# Nanobody substitutions against a bacterial acyl carrier protein

A serine at the start of a helix, in the motif where acyl carrier proteins typically carry their phosphopantetheine arm, marked one edge of the binding site. The target was a bacterial member of this family, and the binder was a nanobody. All structures and outcomes here were predicted by a model, and none was measured.

Target sequence: MTDLKNELRSLIVEALRLNQPPESIPENNLTATLGLDSINSLELLILVEDHFKIRINDEDLSVALVDSLDVLSNYITGKLLLPSQDSGEAEVGAII

Starting nanobody: QVQLQESGGGLVQAGGSLRLSCAASGSDVSKAWMTWYRQAPGKQREWVATMFIDGKTVYASSVEGRFTLSRDNAKNTVYLQMNSLKPEDTAVYYCNLARGFTEYWGQGTQVTVSS

Numbering ran sequentially along each chain, without an antibody scheme. In the starting model, the binder's CDR3 lay near that serine, target S38, and against target L61 to V63. CDR2 rested mainly on the helix bearing target V71, N74 and Y75. Each candidate was built from and compared with the baseline, the best design up to that point.

## K56S and F101S

Binder K56 in CDR2 hydrogen-bonded to target N74, while F101 in CDR3 packed against target S38, S41, L42, L61, S62 and V63. With serine at both positions, the candidate scored far below the baseline. No reliable pose emerged. Losing the ring's broad contact was a plausible cause, but the two effects could not be separated.

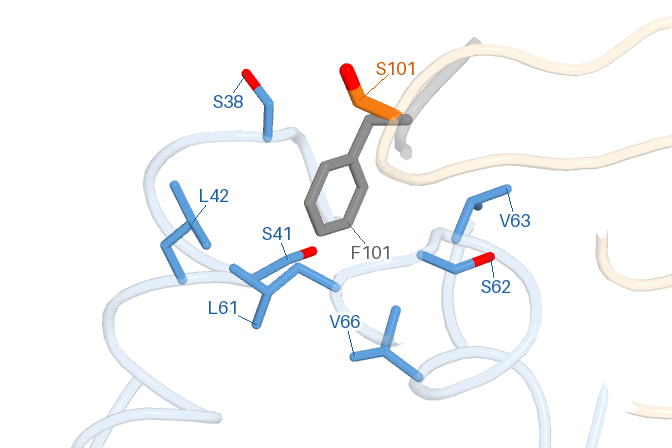
F101S overlaid on the baseline pose near target S38, L42 and V63, with the old side chain gray, the new one orange and target residues blue. Only one of the repeated predictions is pictured each time, with dashes for its possible hydrogen bonds; the description keeps to bonds found in a majority of the models.

## F52V

Binder F52 in CDR2 lay against target V71, N74 and Y75. Predicted affinity was lower with valine. It only grazed target D60, and binder F101 lost contact with target L42. Valine was probably too short to cover the helix as the ring had.

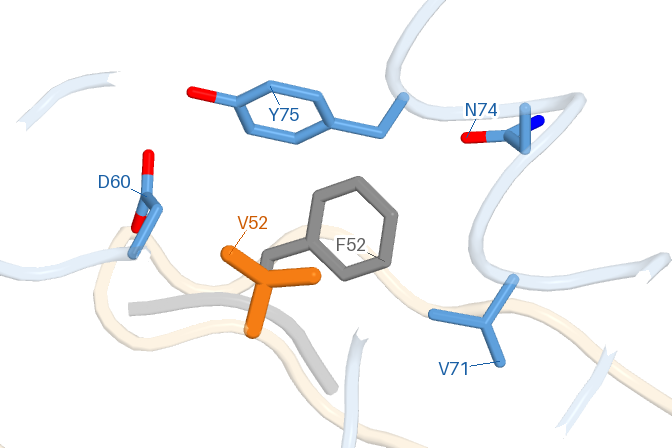
F52V with target D60, V71, N74 and Y75.

## G100N

Binder G100 in CDR3 made a backbone-to-backbone hydrogen bond with target V63. Asparagine was far inferior by the score, and the model could not place the binder with confidence. This close backbone approach may have left no room for a side chain, or required a conformation that glycine adopts most easily.

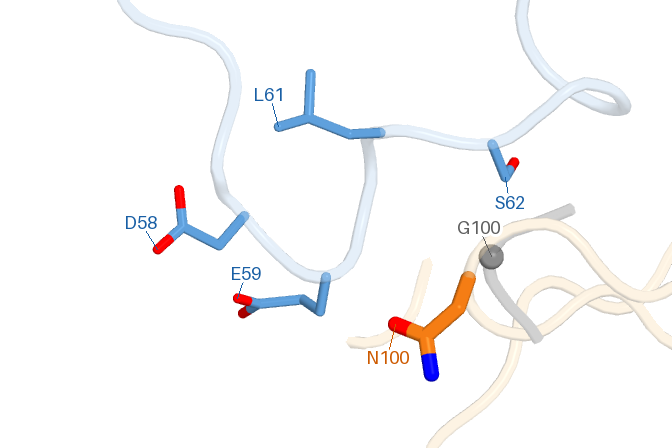
G100N with target D58, E59, L61 and S62.

## F101W

Binder F101 occupied the patch between target S38, S41 and L42 on one side and L61, S62 and V63 on the other. The tryptophan candidate scored above the baseline and replaced it. The indole touched the same residues, so its larger surface presumably filled this partly hydrophobic patch more completely.

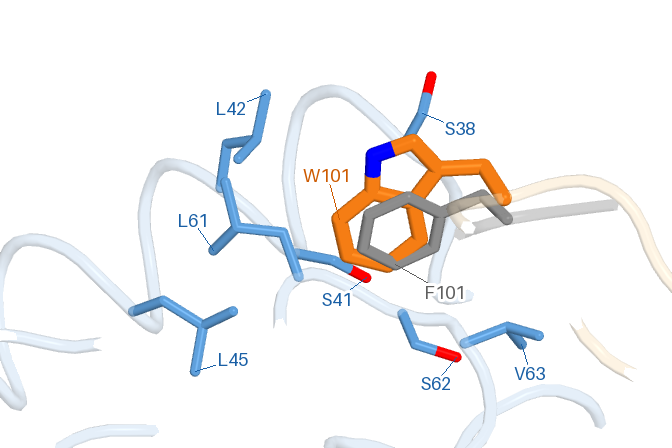
F101W with target S38, S41, L42, L61, S62 and V63.

## F52W

Binder F52, which packed against target V71, N74 and Y75, became tryptophan. The result was inferior by the score. The new ring kept V71 and Y75 but lost N74. With valine also scoring lower, this spot appeared to suit the size and shape of phenylalanine.

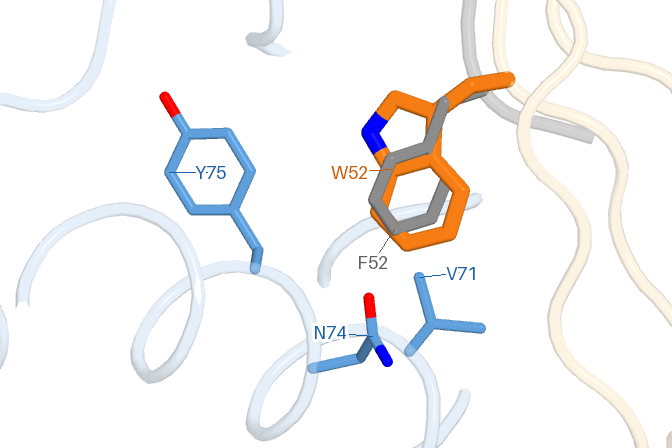
F52W with target V71, N74 and Y75.

## T57I

Binder T57 in CDR2 had no persistent contact with the target. Isoleucine left predicted affinity essentially unchanged and was not kept. It made no lasting contact either, so the added hydrophobic surface apparently had nothing to pack against.

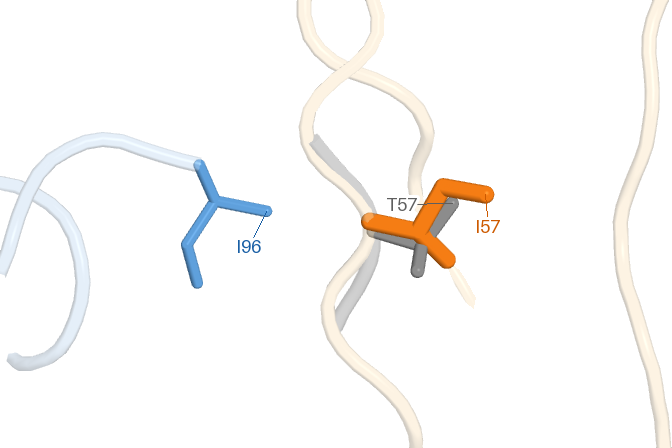
T57I with target I96.

## A32S and I53L

Binder A32 in CDR1 had no stable target contact, and I53 in CDR2 only brushed target E59 in this baseline. Together, the substitutions gave higher predicted affinity, and both were carried forward. S32 still made no steady contact, while L53 packed against E59. Leucine's branching may have reached the glutamate's aliphatic stem better, although neither substitution was tested alone.

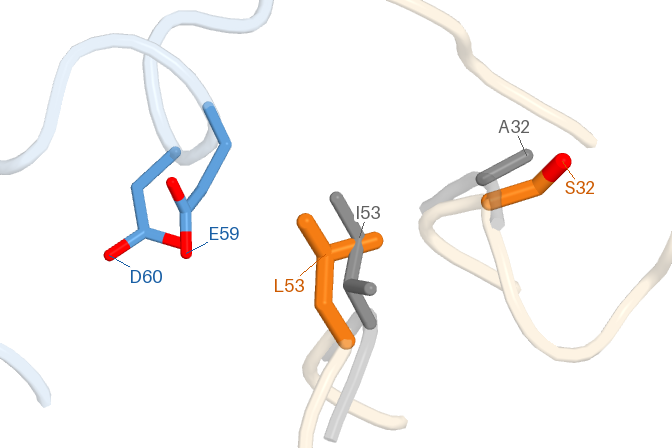
I53L and A32S with target E59 and D60.

## W101L

Binder W101 spanned the patch from target S38 and L42 to V63. Leucine there scored far below the baseline and gave no dependable pose. Hydrophobicity alone seemed insufficient where a broad, flat ring had been.

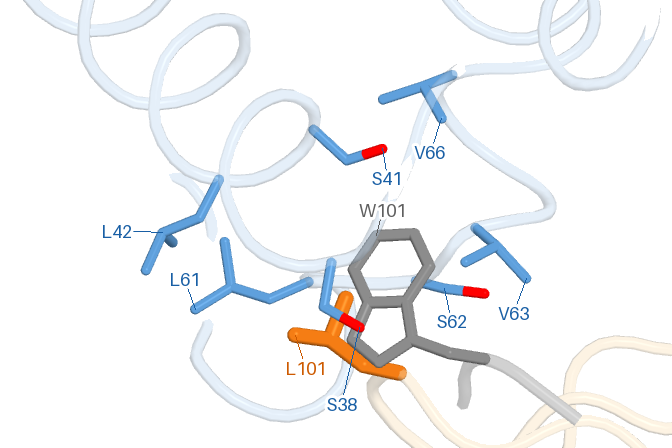
W101L with target S38, L42, L61 and V63.

## W101L and E103L

This candidate paired leucine at binder W101, the ring in the S38 patch, with leucine at E103, a CDR3 residue resting on target V63. Predicted affinity was much lower, and the pose was uncertain. W101L alone had done the same, so the result showed only that E103L did not rescue it.

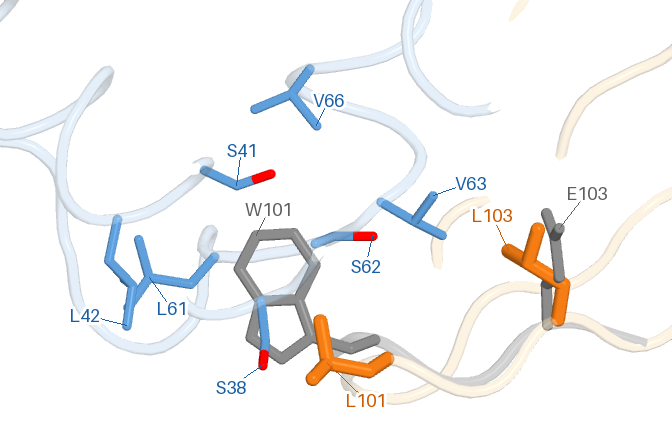
W101L and E103L overlaid on the baseline pose near target S38, L42 and V63.

## L53Y and G100R

Binder L53 packed against target E59, and the G100 backbone now hydrogen-bonded to both target S62 and V63. The double substitution fell far below the baseline in score. No convincing pose was found. Arginine may have disrupted the backbone pairing, as suspected for asparagine, but tyrosine could also have contributed.

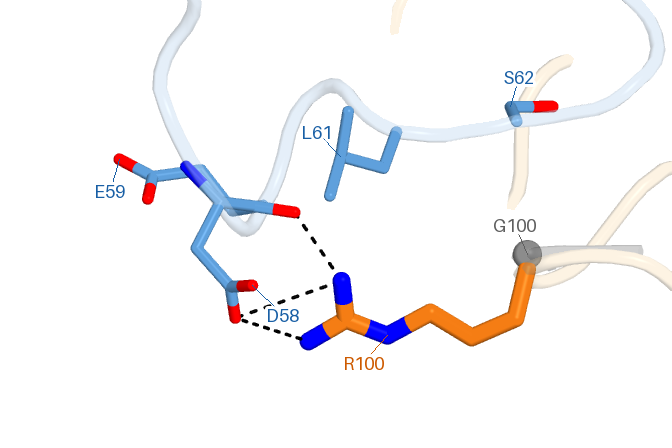
G100R with target D58, E59, L61 and S62.

## W101N

Asparagine replaced binder W101, which lay against target L42, L61, V63 and the nearby serines. By the score it was far inferior, and the binder had no well-defined placement. A small amide could in principle hydrogen-bond to serine, but probably could not replace the ring's packing.

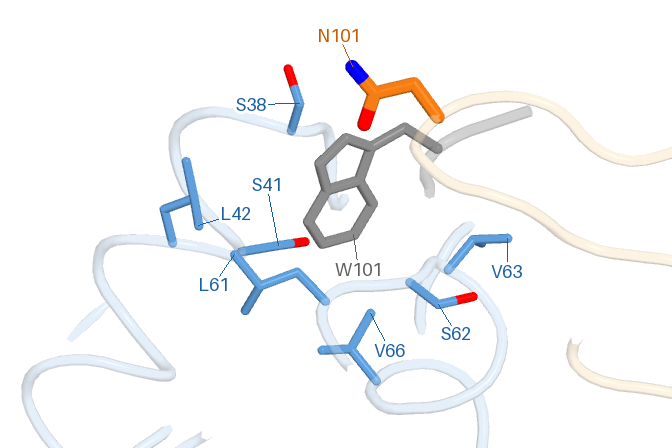
W101N overlaid on the baseline pose near target S38, L42, L61 and V63.

## G100P and W101E

Binder G100 paired with target S62 and V63 through its backbone, and neighboring W101 covered the S38 patch. Changing both gave much lower predicted affinity, with no trustworthy pose. Proline lacks a backbone NH and restricts the loop, while glutamate would bring charge against nonpolar side chains. Either could have been enough.

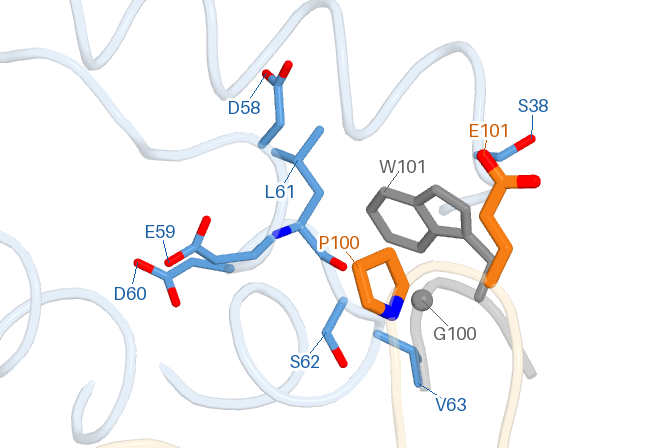
G100P and W101E overlaid on the baseline pose near target S38, L61, S62 and V63.

## T50M

Binder T50 in CDR2 sat against target V71. The methionine candidate scored far below the baseline. It nevertheless kept V71 and also reached target A64, so the contacts did not explain the drop. Crowding by the longer side chain was one possibility.

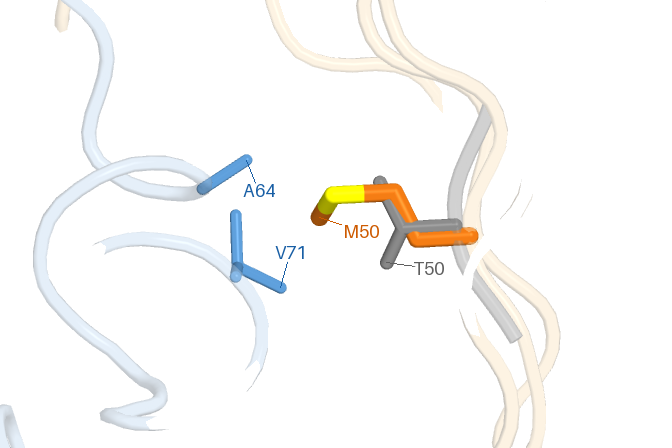
T50M with target A64 and V71.

## L53V and V58I

In CDR2, binder L53 touched target E59, and V58 touched target V71 and N74. Predicted affinity was far lower for the pair of substitutions. V53 had no steady contact, whereas I58 kept both partners. Elsewhere, binder T50 lost V71, F52 lost N74, and framework R45 lost a backbone hydrogen bond to target N29. The packing seemed to have loosened, though neither substitution could be singled out.

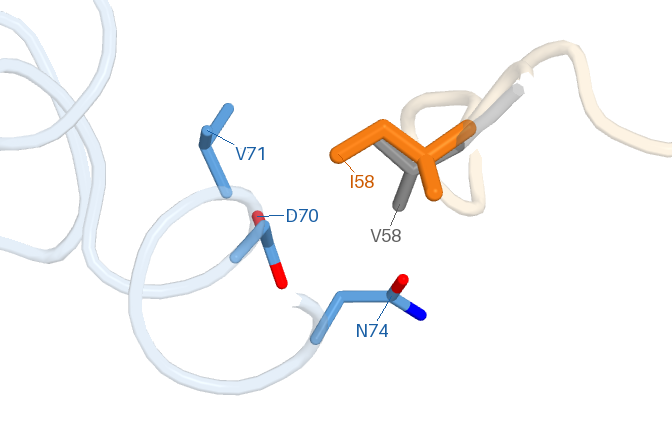
V58I with target D70, V71 and N74.

## E103Y

Binder E103 packed against target V63. Tyrosine in its place was inferior by the score. It retained V63 and added a hydrogen bond to target D67, which left the decline unexplained by contacts. An extra hydrogen bond need not repay the cost of removing water from its partners.

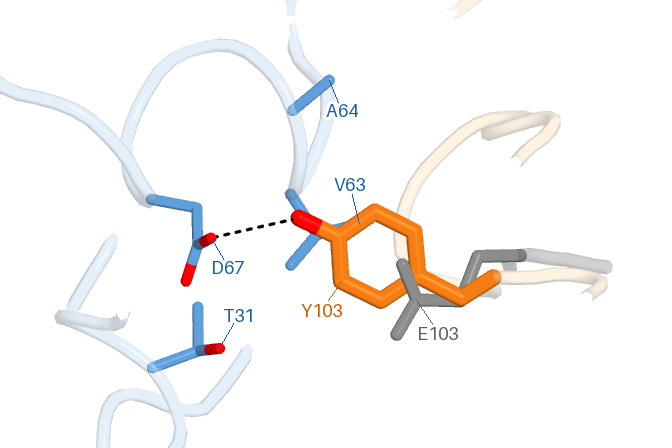
E103Y with target V63, A64 and D67.

## W33F

Binder W33 in CDR1 lay against target D60, S62, A64 and L65. Phenylalanine scored above the baseline and was carried forward. It kept D60, S62 and A64 but gave up L65, and the hydrogen bond from binder R45 to target N29 also disappeared. The smaller ring may have seated more comfortably, although the contacts alone did not account for the gain.

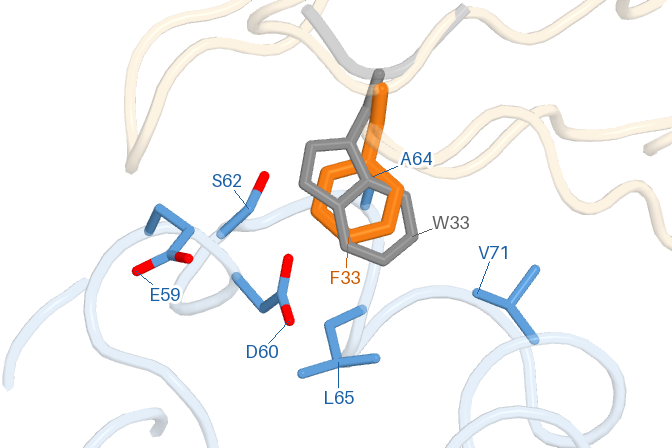
W33F with target D60, S62, A64 and L65.

## W101V

Binder W101, still bridging target S38, S41 and L42 to L61, S62 and V63, became valine. Predicted affinity was much lower. The pose shifted, valine touched only S38, and binder F52 lost target N74. As with the other nonaromatic residues tried here, the side chain probably covered too little of the patch to anchor the loop.

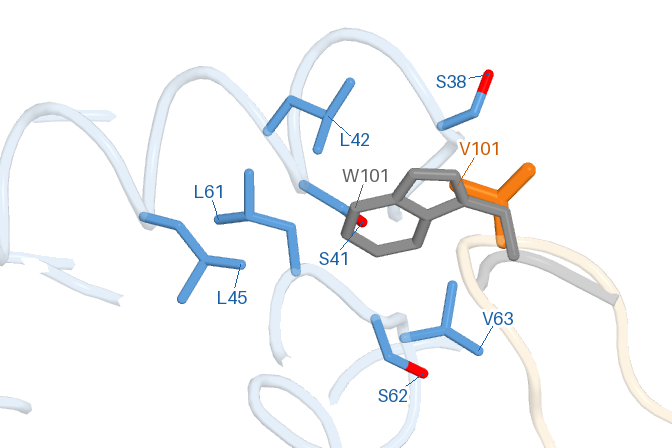
W101V with target S38, L42, L61 and V63.

## The resulting design

The best design carried A32S, W33F, I53L and F101W. It scored far above the starting nanobody, and its interface was predicted with confidence.

Final nanobody: QVQLQESGGGLVQAGGSLRLSCAASGSDVSKSFMTWYRQAPGKQREWVATMFLDGKTVYASSVEGRFTLSRDNAKNTVYLQMNSLKPEDTAVYYCNLARGWTEYWGQGTQVTVSS

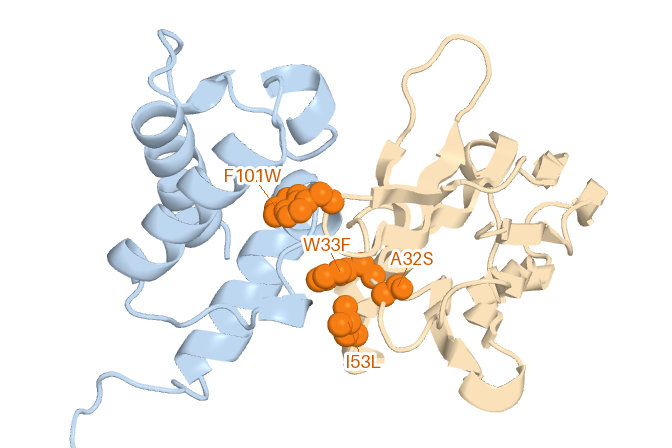
The final complex, with the target pale blue, the binder pale orange and side chains that differ from the start as orange spheres.

## What the predictions favored

The clearest preferences lay in CDR3. The predictions favored a large aromatic at binder position 101, tryptophan over phenylalanine, to cover the patch around target S38, L42, L61 and V63. Beside it they favored glycine at 100, whose backbone bonded to target S62 and V63. Every candidate that lost this glycine or the ring scored far lower.

Elsewhere, fit appeared to matter more than bulk. The model preferred phenylalanine at binder 33, against target D60, S62 and A64, and at 52, against target V71, N74 and Y75. It favored threonine over methionine at 50 and glutamate over tyrosine at 103, even though both replacements added contacts. Leucine at 53, against target E59, was favored in combination with serine at 32.

Binder Y37 and K56 hydrogen-bonded to target D67 and N74, respectively, while W47 and V58 packed against target D70 and V71. None of these was varied alone, so their individual importance remained open. Overall, the predictions favored keeping this packing and avoiding a nonaromatic residue at 101, a side chain at 100, and extra bulk at 33, 50 or 52.